# An antibody Fv against a DsrE family protein

## The starting interface

We start with an antibody Fv that sits across two helical stretches of a bacterial DsrE family protein and reaches the loops and strands beside them.

Here is the target: MNTLIIINDPPYGTERLYNGLRLAHALLKREGDVTVFLMGDAVSGAKAGQKTPDGFYNVERMVKRVTTKGRVLLCGTCMDARGIIGEEVVKGAERSTMDALAEITEQADKVLVF

And here is the starting design: VH: QVQLVQSGAEVKKPGASVKVSCKASGYTFTKYIMNWVRQAPRQGLEWMGMISRNGRLIRYAQKFKDRVTMTRDTSTSTVYMELSSLRSEDTAVYYCARELVKPGVMLALDYWGQGTLVTVSS VL: DIVMTQTPLSLSVTPGQPASISCRSSESLVDFVGDNDLYWYLHKPGQPPQLLIYLASNRYSGVPDRFSGSGSGTDFTLKISRVEAEDVGVYYCMQSLEVEGTFGGGTKVEIK

Predicted complex (target, then binder):
């Protein structure tokens, strides 16, 4: 089963990005493939160098974990609009396009939007 | 009974390519990520990469990324690893390995093939 | 890259005696859910490697209870409470915290 998770909300501002990544992580442990597509303010969640206090979650670590066995794709125009360049994102996260998202959507068994 | 049966030993010259096969049986092939690991003579184990359940996601160790290609064929339950531009230091036993499916566990390799010796010599 | 360092390089053990192998990582192996992404393998002569321990301390199915793993963060230990002849081989730790998993250099265990 192929699951696509689309996330729009920023890191740390709401829990939607956190919960979307938490679901992605839980799905990675099951049979099937997972793709997370970050759009809008959610692309900032893939920036490298995030520091959070001990005992608090860290979106960078969650993104990194998903990239080990799943895909984390970033809306390229959303990155450009926010001044985010490829060197600033977590290794394993990939710049992508709306055309790619459309293809992935057509192939997915489940599509979830956060 | 889970089995991973690899193709036979190969002798190659520097600059050539080798393609090692690994045929799976005894389990649902498409439910498991497959990995490749090698061991050079008198050396330790070295992870080379993985290919996802459906073959669409592939991760390579940085050292091999420009020379290795991993593929899988669902119709024959076989995974392949092709290494190009061979050097003498690529002489090694190459293993395919299945990734354990268990909650919370990643990159734990529970079943391994018997290994394929690839010798690169002039 | 995360560097994995094993000590000792080799052990010569009298049958029935304990053995202990240390593995240290250059960075913490604790993931975002609190698990230690460390694994132990045994490579016996003439056989492919076999999984012993996953997530630092859990025995894989069929592994005898004389094998135990412990540790967290950067320091990990594999213990064999009573070494038997079939335990001969090279033991490897491996981290899987990052995409590119890395093995320790190995610890050879022999019977004297």
């Amino acid at each position: 089963m192929n699951t696509l998770i689309i996330i729009n909300d920023p890191p740390y501002g709401t829990e939607r990005l956190y919960n979307g990544l938490r679901l992605a992580h839980a799905l990675l442990k099951r049979e099937g493939d997972v793709t997370v597509f970050l759009m809008g303010d959610a692309v900032s969640g893939a920036k490298a160098g995030q520091k959070t206090p001990d005992g608090f979650y860290n979106v960078e670590r969650m993104v990194k974990r998903v990239t080990t066995k799943g895909r984390v794709l970033l809306c390229g125009t959303c990155m450009d609009a926010r001044g985010i360049i490829g060197e600033e994102v977590v290794k394993g996260a990939e710049r992508s396009t709306m055309d790619a998202l459309a293809e992935i959507t057509e192939q997915a068994d489940k599509v979830l939007v956060f | 009974q889970v089995q991973l049966v690899q193709s036979g030993a190969e002798v190659k010259k520097p600059g050539a390519s080798v393609k090692v096969s690994c045929k799976a049986s005894g389990y649902t092939f498409t439910k498991y990520i497959m990995n490749w690991v090698r061991q050079a003579p008198r050396q330790g184990l070295e992870w080379m990469g993985m290919i996802s359940r459906n073959g669409r996601l592939i991760r390579y160790a940085q050292k091999f990324k420009d020379r290795v290609t991993m593929t899988r064929d669902t119709s024959t339950s076989t995974v392949y690893m092709e290494l190009s531009s061979l050097r003498s230091e690529d002489t090694a036993v190459y293993y395919c390995a299945r990734e354990l499916v268990k909650p919370g566990v990643m990159l734990a390799l529970d079943y391994w093939g018997q290994g394929t010796l690839v010798t690169v010599s002039s | 890259d995360i560097v994995m360092t094993q000590t000792p390089l080799s052990l010569s053990v009298t049958p029935g005696q304990p053995a202990s192998i240390s593995c240290r990582s250059s960075e913490s192996l604790v993931d975002f859910v609190g698990d230690n992404d460390l694994y132990w393998y045994l490579h016996k002569p003439g056989q492919p490697p076999q999984l012993l321990i996953y997530l630092a301390s859990n025995r894989y199915s069929g592994v005898p209870d004389r094998f135990s793993g412990s540790g967290s963060g950067t320091d990990f230990t594999l213990k064999i409470s009573r070494v038997e002849a079939e335990d001969v081989g090279v033991y490897y730790c491996m981290q899987s915290l990052e995409v590119e998993g890395t093995f320790g250099g190995g610890t050879k265990v022999e019977i004297k």

Every structure is a computer model, and every effect on binding is predicted from those models, not measured. Numbering runs sequentially along each chain, with no antibody scheme. Binder residues are labelled VH or VL.

On one side, CDR-L1 lies against target His25, Met62 and Arg65, while CDR-L3 reaches target Lys64 and Thr68. On the other, CDR-H3 meets target Lys69, and the arginines of CDR-H2 hydrogen-bond to the target's backbone. Each variant is made from the best design so far.

## CDR-L1 and the tip of CDR-H3

We begin with VL Phe32 to Met. The phenylalanine rests against target His25, Met62 and Arg65. Following this mutation, the complex is predicted to be more stable, so we keep it.

Methionine holds the same partners and adds target Arg22. Contacts shift elsewhere too: the backbone of VH Gly104 now bonds to target Lys29, while VL Asp31 loses its salt bridge to target Arg65. A nonaromatic hydrophobic side chain may fit between these helices more easily than a rigid ring.

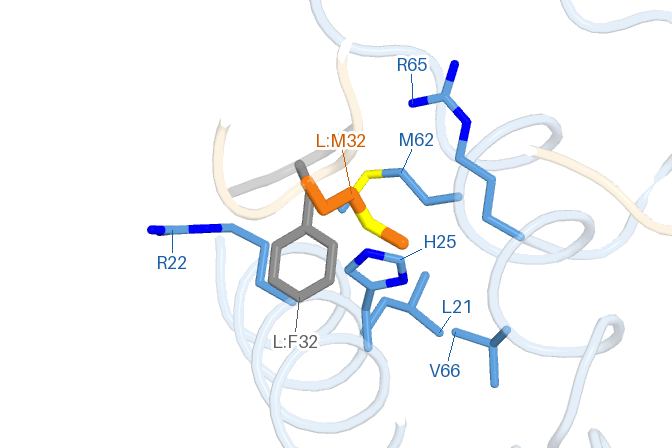
VL Phe32 (gray, overlaid on the new pose) to Met (orange), with target residues including Arg22, His25, Met62 and Arg65 in blue. Only one of the repeated predictions is pictured each time, with dashes for its possible hydrogen bonds; the description keeps to bonds found in a majority of the models.

Next is VH Lys102 to Tyr, in CDR-H3, where the lysine only grazes target Lys29 and Glu31. Scoring this variant suggests poorer predicted binding, and the lysine stays.

Tyrosine brushes target Lys29 alone, and across the interface CDR-L3 loses a salt bridge to target Arg65 and a hydrogen bond to target Thr68. A positive charge near target Glu31 may be useful, though such light contacts explain little.

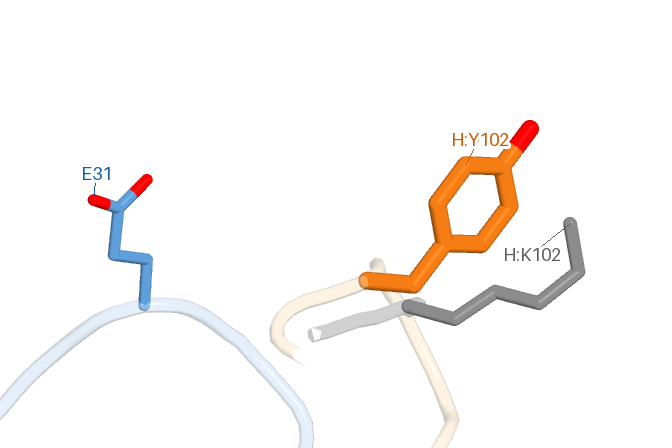
VH Lys102 to Tyr, beside target Glu31.

Now take VL Asp35 to Tyr, in CDR-L1. The aspartate forms a salt bridge with target Lys29. My guess, from the prediction, is that binding is unchanged, so we stay with aspartate.

Tyrosine makes only a glancing contact with that lysine. Apparently this particular salt bridge is dispensable.

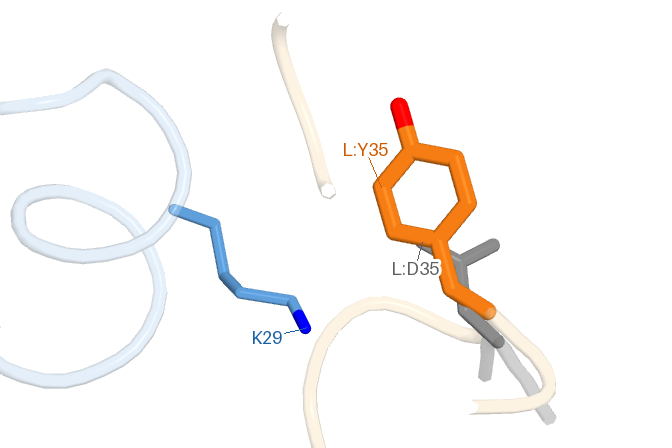
VL Asp35 to Tyr, beside target Lys29.

## Around target Lys69 and Arg61

In CDR-H1 we have VH Ile33 to Trp. The isoleucine lies against target Lys69. Relative to the best design so far, this variant is predicted to bind far better, and we carry it forward.

Tryptophan lies against the same lysine, while VH Met50 gains contact with target Thr68 and VH Leu57 leaves target Lys69. Remember that lysine has a long hydrocarbon stem as well as a charge. A broad aromatic face can suit both, which is plausibly the advantage here.

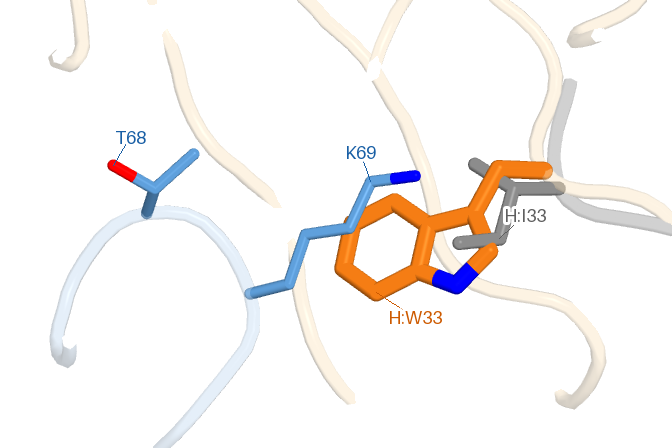
VH Ile33 to Trp, with target Thr68 and Lys69.

Back in CDR-L1, VL Ser28 to Thr replaces a residue with no lasting hold on the target. With this mutation, predicted affinity stays about where it is, and we retain serine.

Threonine just reaches target Arg61, probably too lightly for its extra methyl group to matter.

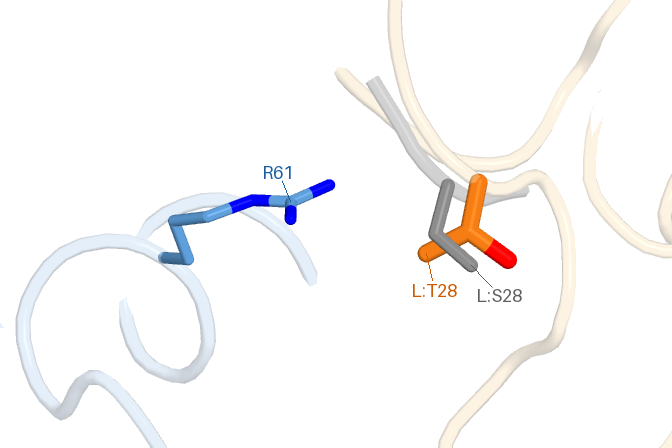
VL Ser28 to Thr, near target Arg61.

## CDR-H3 and the neighboring loops

This variant pairs VH Val105 to Lys with VH Leu107 to Gln. The valine skims target Lys29 and Glu31, and the leucine skims target Lys69. Following these mutations, the modelled complex is less stable, so neither is kept.

The glutamine settles against target Lys69, but the new lysine finds no steady partner. VH Gly104 loses its bond to target Lys29, and VH Met106 comes off target Lys69. An added positive charge near the target's lysines may unsettle the loop, though we cannot separate the two mutations.

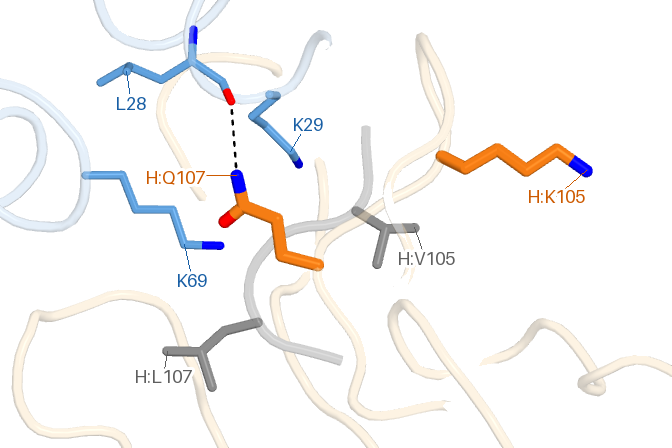
VH Val105 to Lys and VH Leu107 to Gln, with the old binder overlaid on the new pose, near target Leu28, Lys29 and Lys69.

In CDR-L3, consider VL Leu97 to Val. The leucine leans on target Arg65. Scoring suggests essentially unchanged binding in the model, and leucine remains.

Valine leans on the same arginine, so the shorter side chain seems sufficient. CDR-L1 picks up contacts with target His25 and Arg65, to no evident benefit.

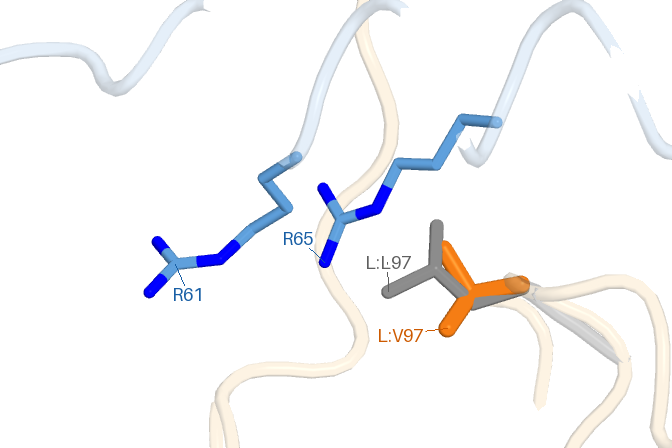
VL Leu97 to Val, with target Arg61 and Arg65.

Now we combine VH Met106 to Glu with VL Val33 to Leu. The methionine lies against target Lys29 and Lys69, and the valine, in CDR-L1, against target Ala26 and Lys29. My reading of the prediction is that this pair greatly weakens binding, so we leave both behind.

Glutamate trades the methionine's packing for a salt bridge to target Arg65. Leucine keeps the valine's partners and adds target His25, while VL Asp31 loses its packing against target His25 and Lys29. The cost could come from lost hydrophobic contact, crowding in CDR-L1, or both.

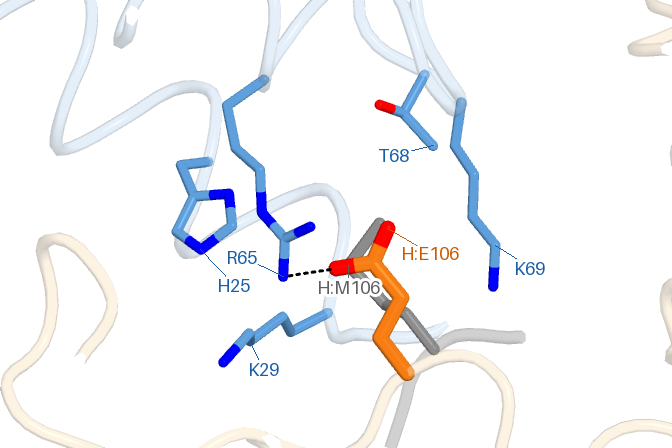
VH Met106 to Glu, among target His25, Lys29, Arg65 and Lys69.

What about VH Met106 to Asp, on its own? Again we replace the methionine that touches target Lys29 and Lys69. Relative to the best design so far, this variant is expected to bind worse, and methionine stays.

Aspartate contacts target Lys69 and forms a salt bridge with it, but it no longer lies against target Lys29 and sits near the negative charge of target Glu31. I infer that this spot prefers an uncharged, flexible side chain, despite the lysines around it.

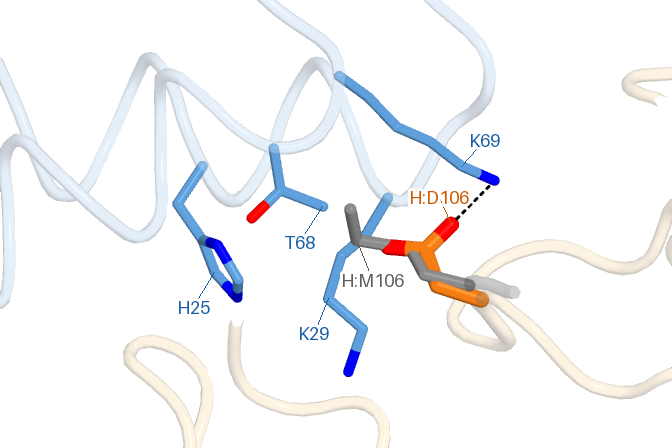
VH Met106 to Asp, among target His25, Lys29, Thr68 and Lys69.

We return to CDR-H1 with VH Trp33 to Met, replacing the ring that rests on target Lys69. With this mutation, predicted affinity falls sharply, so we hold on to tryptophan.

Methionine still touches that lysine, and VH Leu57 regains its contact there. Isoleucine, methionine and tryptophan all reach the same partner, so the difference probably lies in the size and aromatic character of the surface they offer.

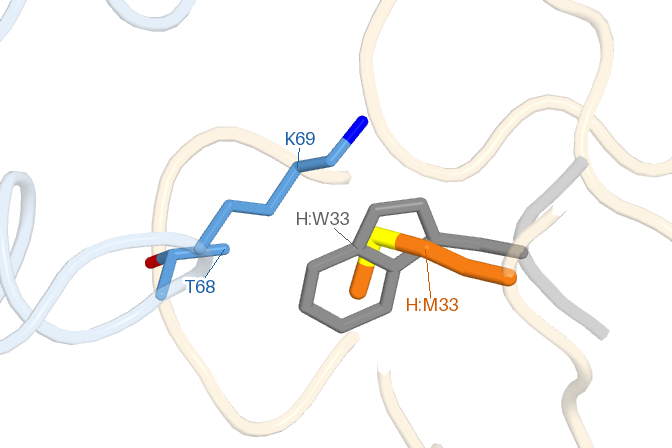
VH Trp33 to Met, with target Thr68 and Lys69.

## CDR-L1 along the helices

Here is VL Met32 to Leu. The methionine sits among target Arg22, His25, Met62 and Arg65. Following this mutation, the complex is predicted to be about equally stable, and we continue with methionine.

Leucine keeps those partners except target Arg22. That suggests methionine's advantage over phenylalanine has more to do with shape than with reaching that arginine.

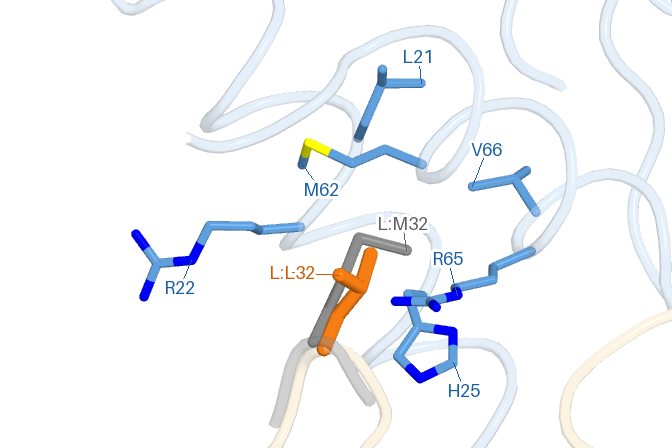
VL Met32 to Leu, among target Arg22, His25, Met62 and Arg65.

VL Glu27 to Asp shortens an acid that pairs with target Arg61. Scoring points to much the same predicted binding, so glutamate remains.

Aspartate preserves the salt bridge and also rests against the arginine. Either length appears to serve.

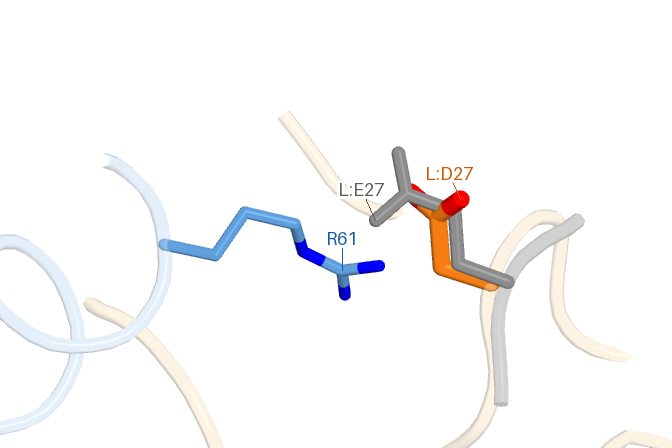
VL Glu27 to Asp, beside target Arg61.

Next, VL Met32 to His comes with VL Asp37 to Gln. The methionine contacts target Arg22, His25, Met62 and Arg65, and the aspartate forms a salt bridge with target Lys29. My guess, going by the model, is that the pair weakens binding, and we adopt neither.

Histidine keeps the methionine's partners and hydrogen-bonds to target Arg65. Glutamine, however, hardly reaches target Lys29, which also loses its bond to VH Gly104. A looser hold on that lysine, or a polar ring in a hydrophobic spot, could be responsible.

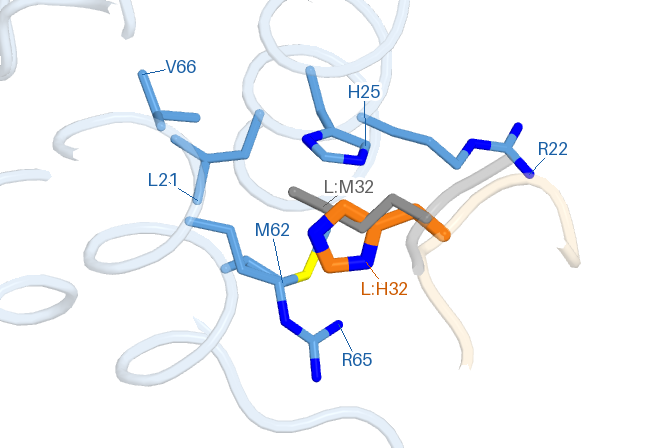
VL Met32 to His, among target Arg22, His25, Met62 and Arg65.

## CDR-H3 and CDR-L3

Now VH Leu107 to Gly is paired with VL Ser96 to Leu. The old leucine grazes target Lys69, and the serine by now has no consistent target contact. Relative to the best design so far, this variant is predicted to bind far better, and we keep both mutations.

The glycine only brushes target Lys69, and the new leucine only brushes target Thr68, so direct contacts don't explain the gain. Elsewhere, VH Met106 reaches target Leu28, and the backbones of VL Ser28 and VL Val30 bond to target Arg65 as VL Met32 leaves it. Perhaps redistributing bulk lets the loops settle differently, but neither mutation can take the credit alone.

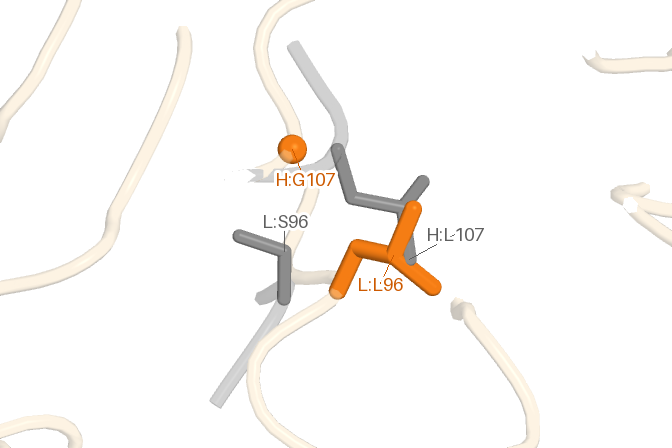
VH Leu107 to Gly and VL Ser96 to Leu, with no target residue near enough to be drawn.

## The whole interface

That variant is the best overall, and it is predicted to bind far better than the start. It carries VL Phe32 to Met, VH Ile33 to Trp, VH Leu107 to Gly and VL Ser96 to Leu.

Here is its sequence: VH: QVQLVQSGAEVKKPGASVKVSCKASGYTFTKYWMNWVRQAPRQGLEWMGMISRNGRLIRYAQKFKDRVTMTRDTSTSTVYMELSSLRSEDTAVYYCARELVKPGVMGALDYWGQGTLVTVSS VL: DIVMTQTPLSLSVTPGQPASISCRSSESLVDMVGDNDLYWYLHKPGQPPQLLIYLASNRYSGVPDRFSGSGSGTDFTLKISRVEAEDVGVYYCMQLLEVEGTFGGGTKVEIK

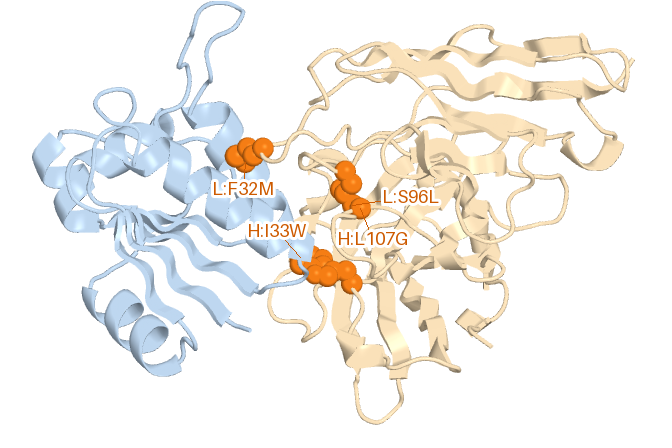
The final complex, with the target in pale blue, the binder in pale orange and the side chains that differ from the start as orange spheres.

So what does this target want? Its site is rich in lysine and arginine, and the predictions favor covering them with well-fitted hydrophobic side chains. That means tryptophan at VH 33 against target Lys69, methionine at VH 106 against target Lys29 and Lys69, and methionine or leucine at VL 32 by target His25 and Met62. They also favor glycine at VH 107 together with leucine at VL 96.

Around that packing, the best model pairs VH Glu99 with target Lys69, the CDR-L1 aspartates with target Lys29, and VL Glu27 and VL Glu98 with the target's arginines. VH Arg53 and VH Arg59 hold the target's backbone, though no variant tests them.

The predictions argue against a smaller aliphatic residue at VH 33, tyrosine in place of VH Lys102, and an acid at VH 106, even when that acid makes a new salt bridge.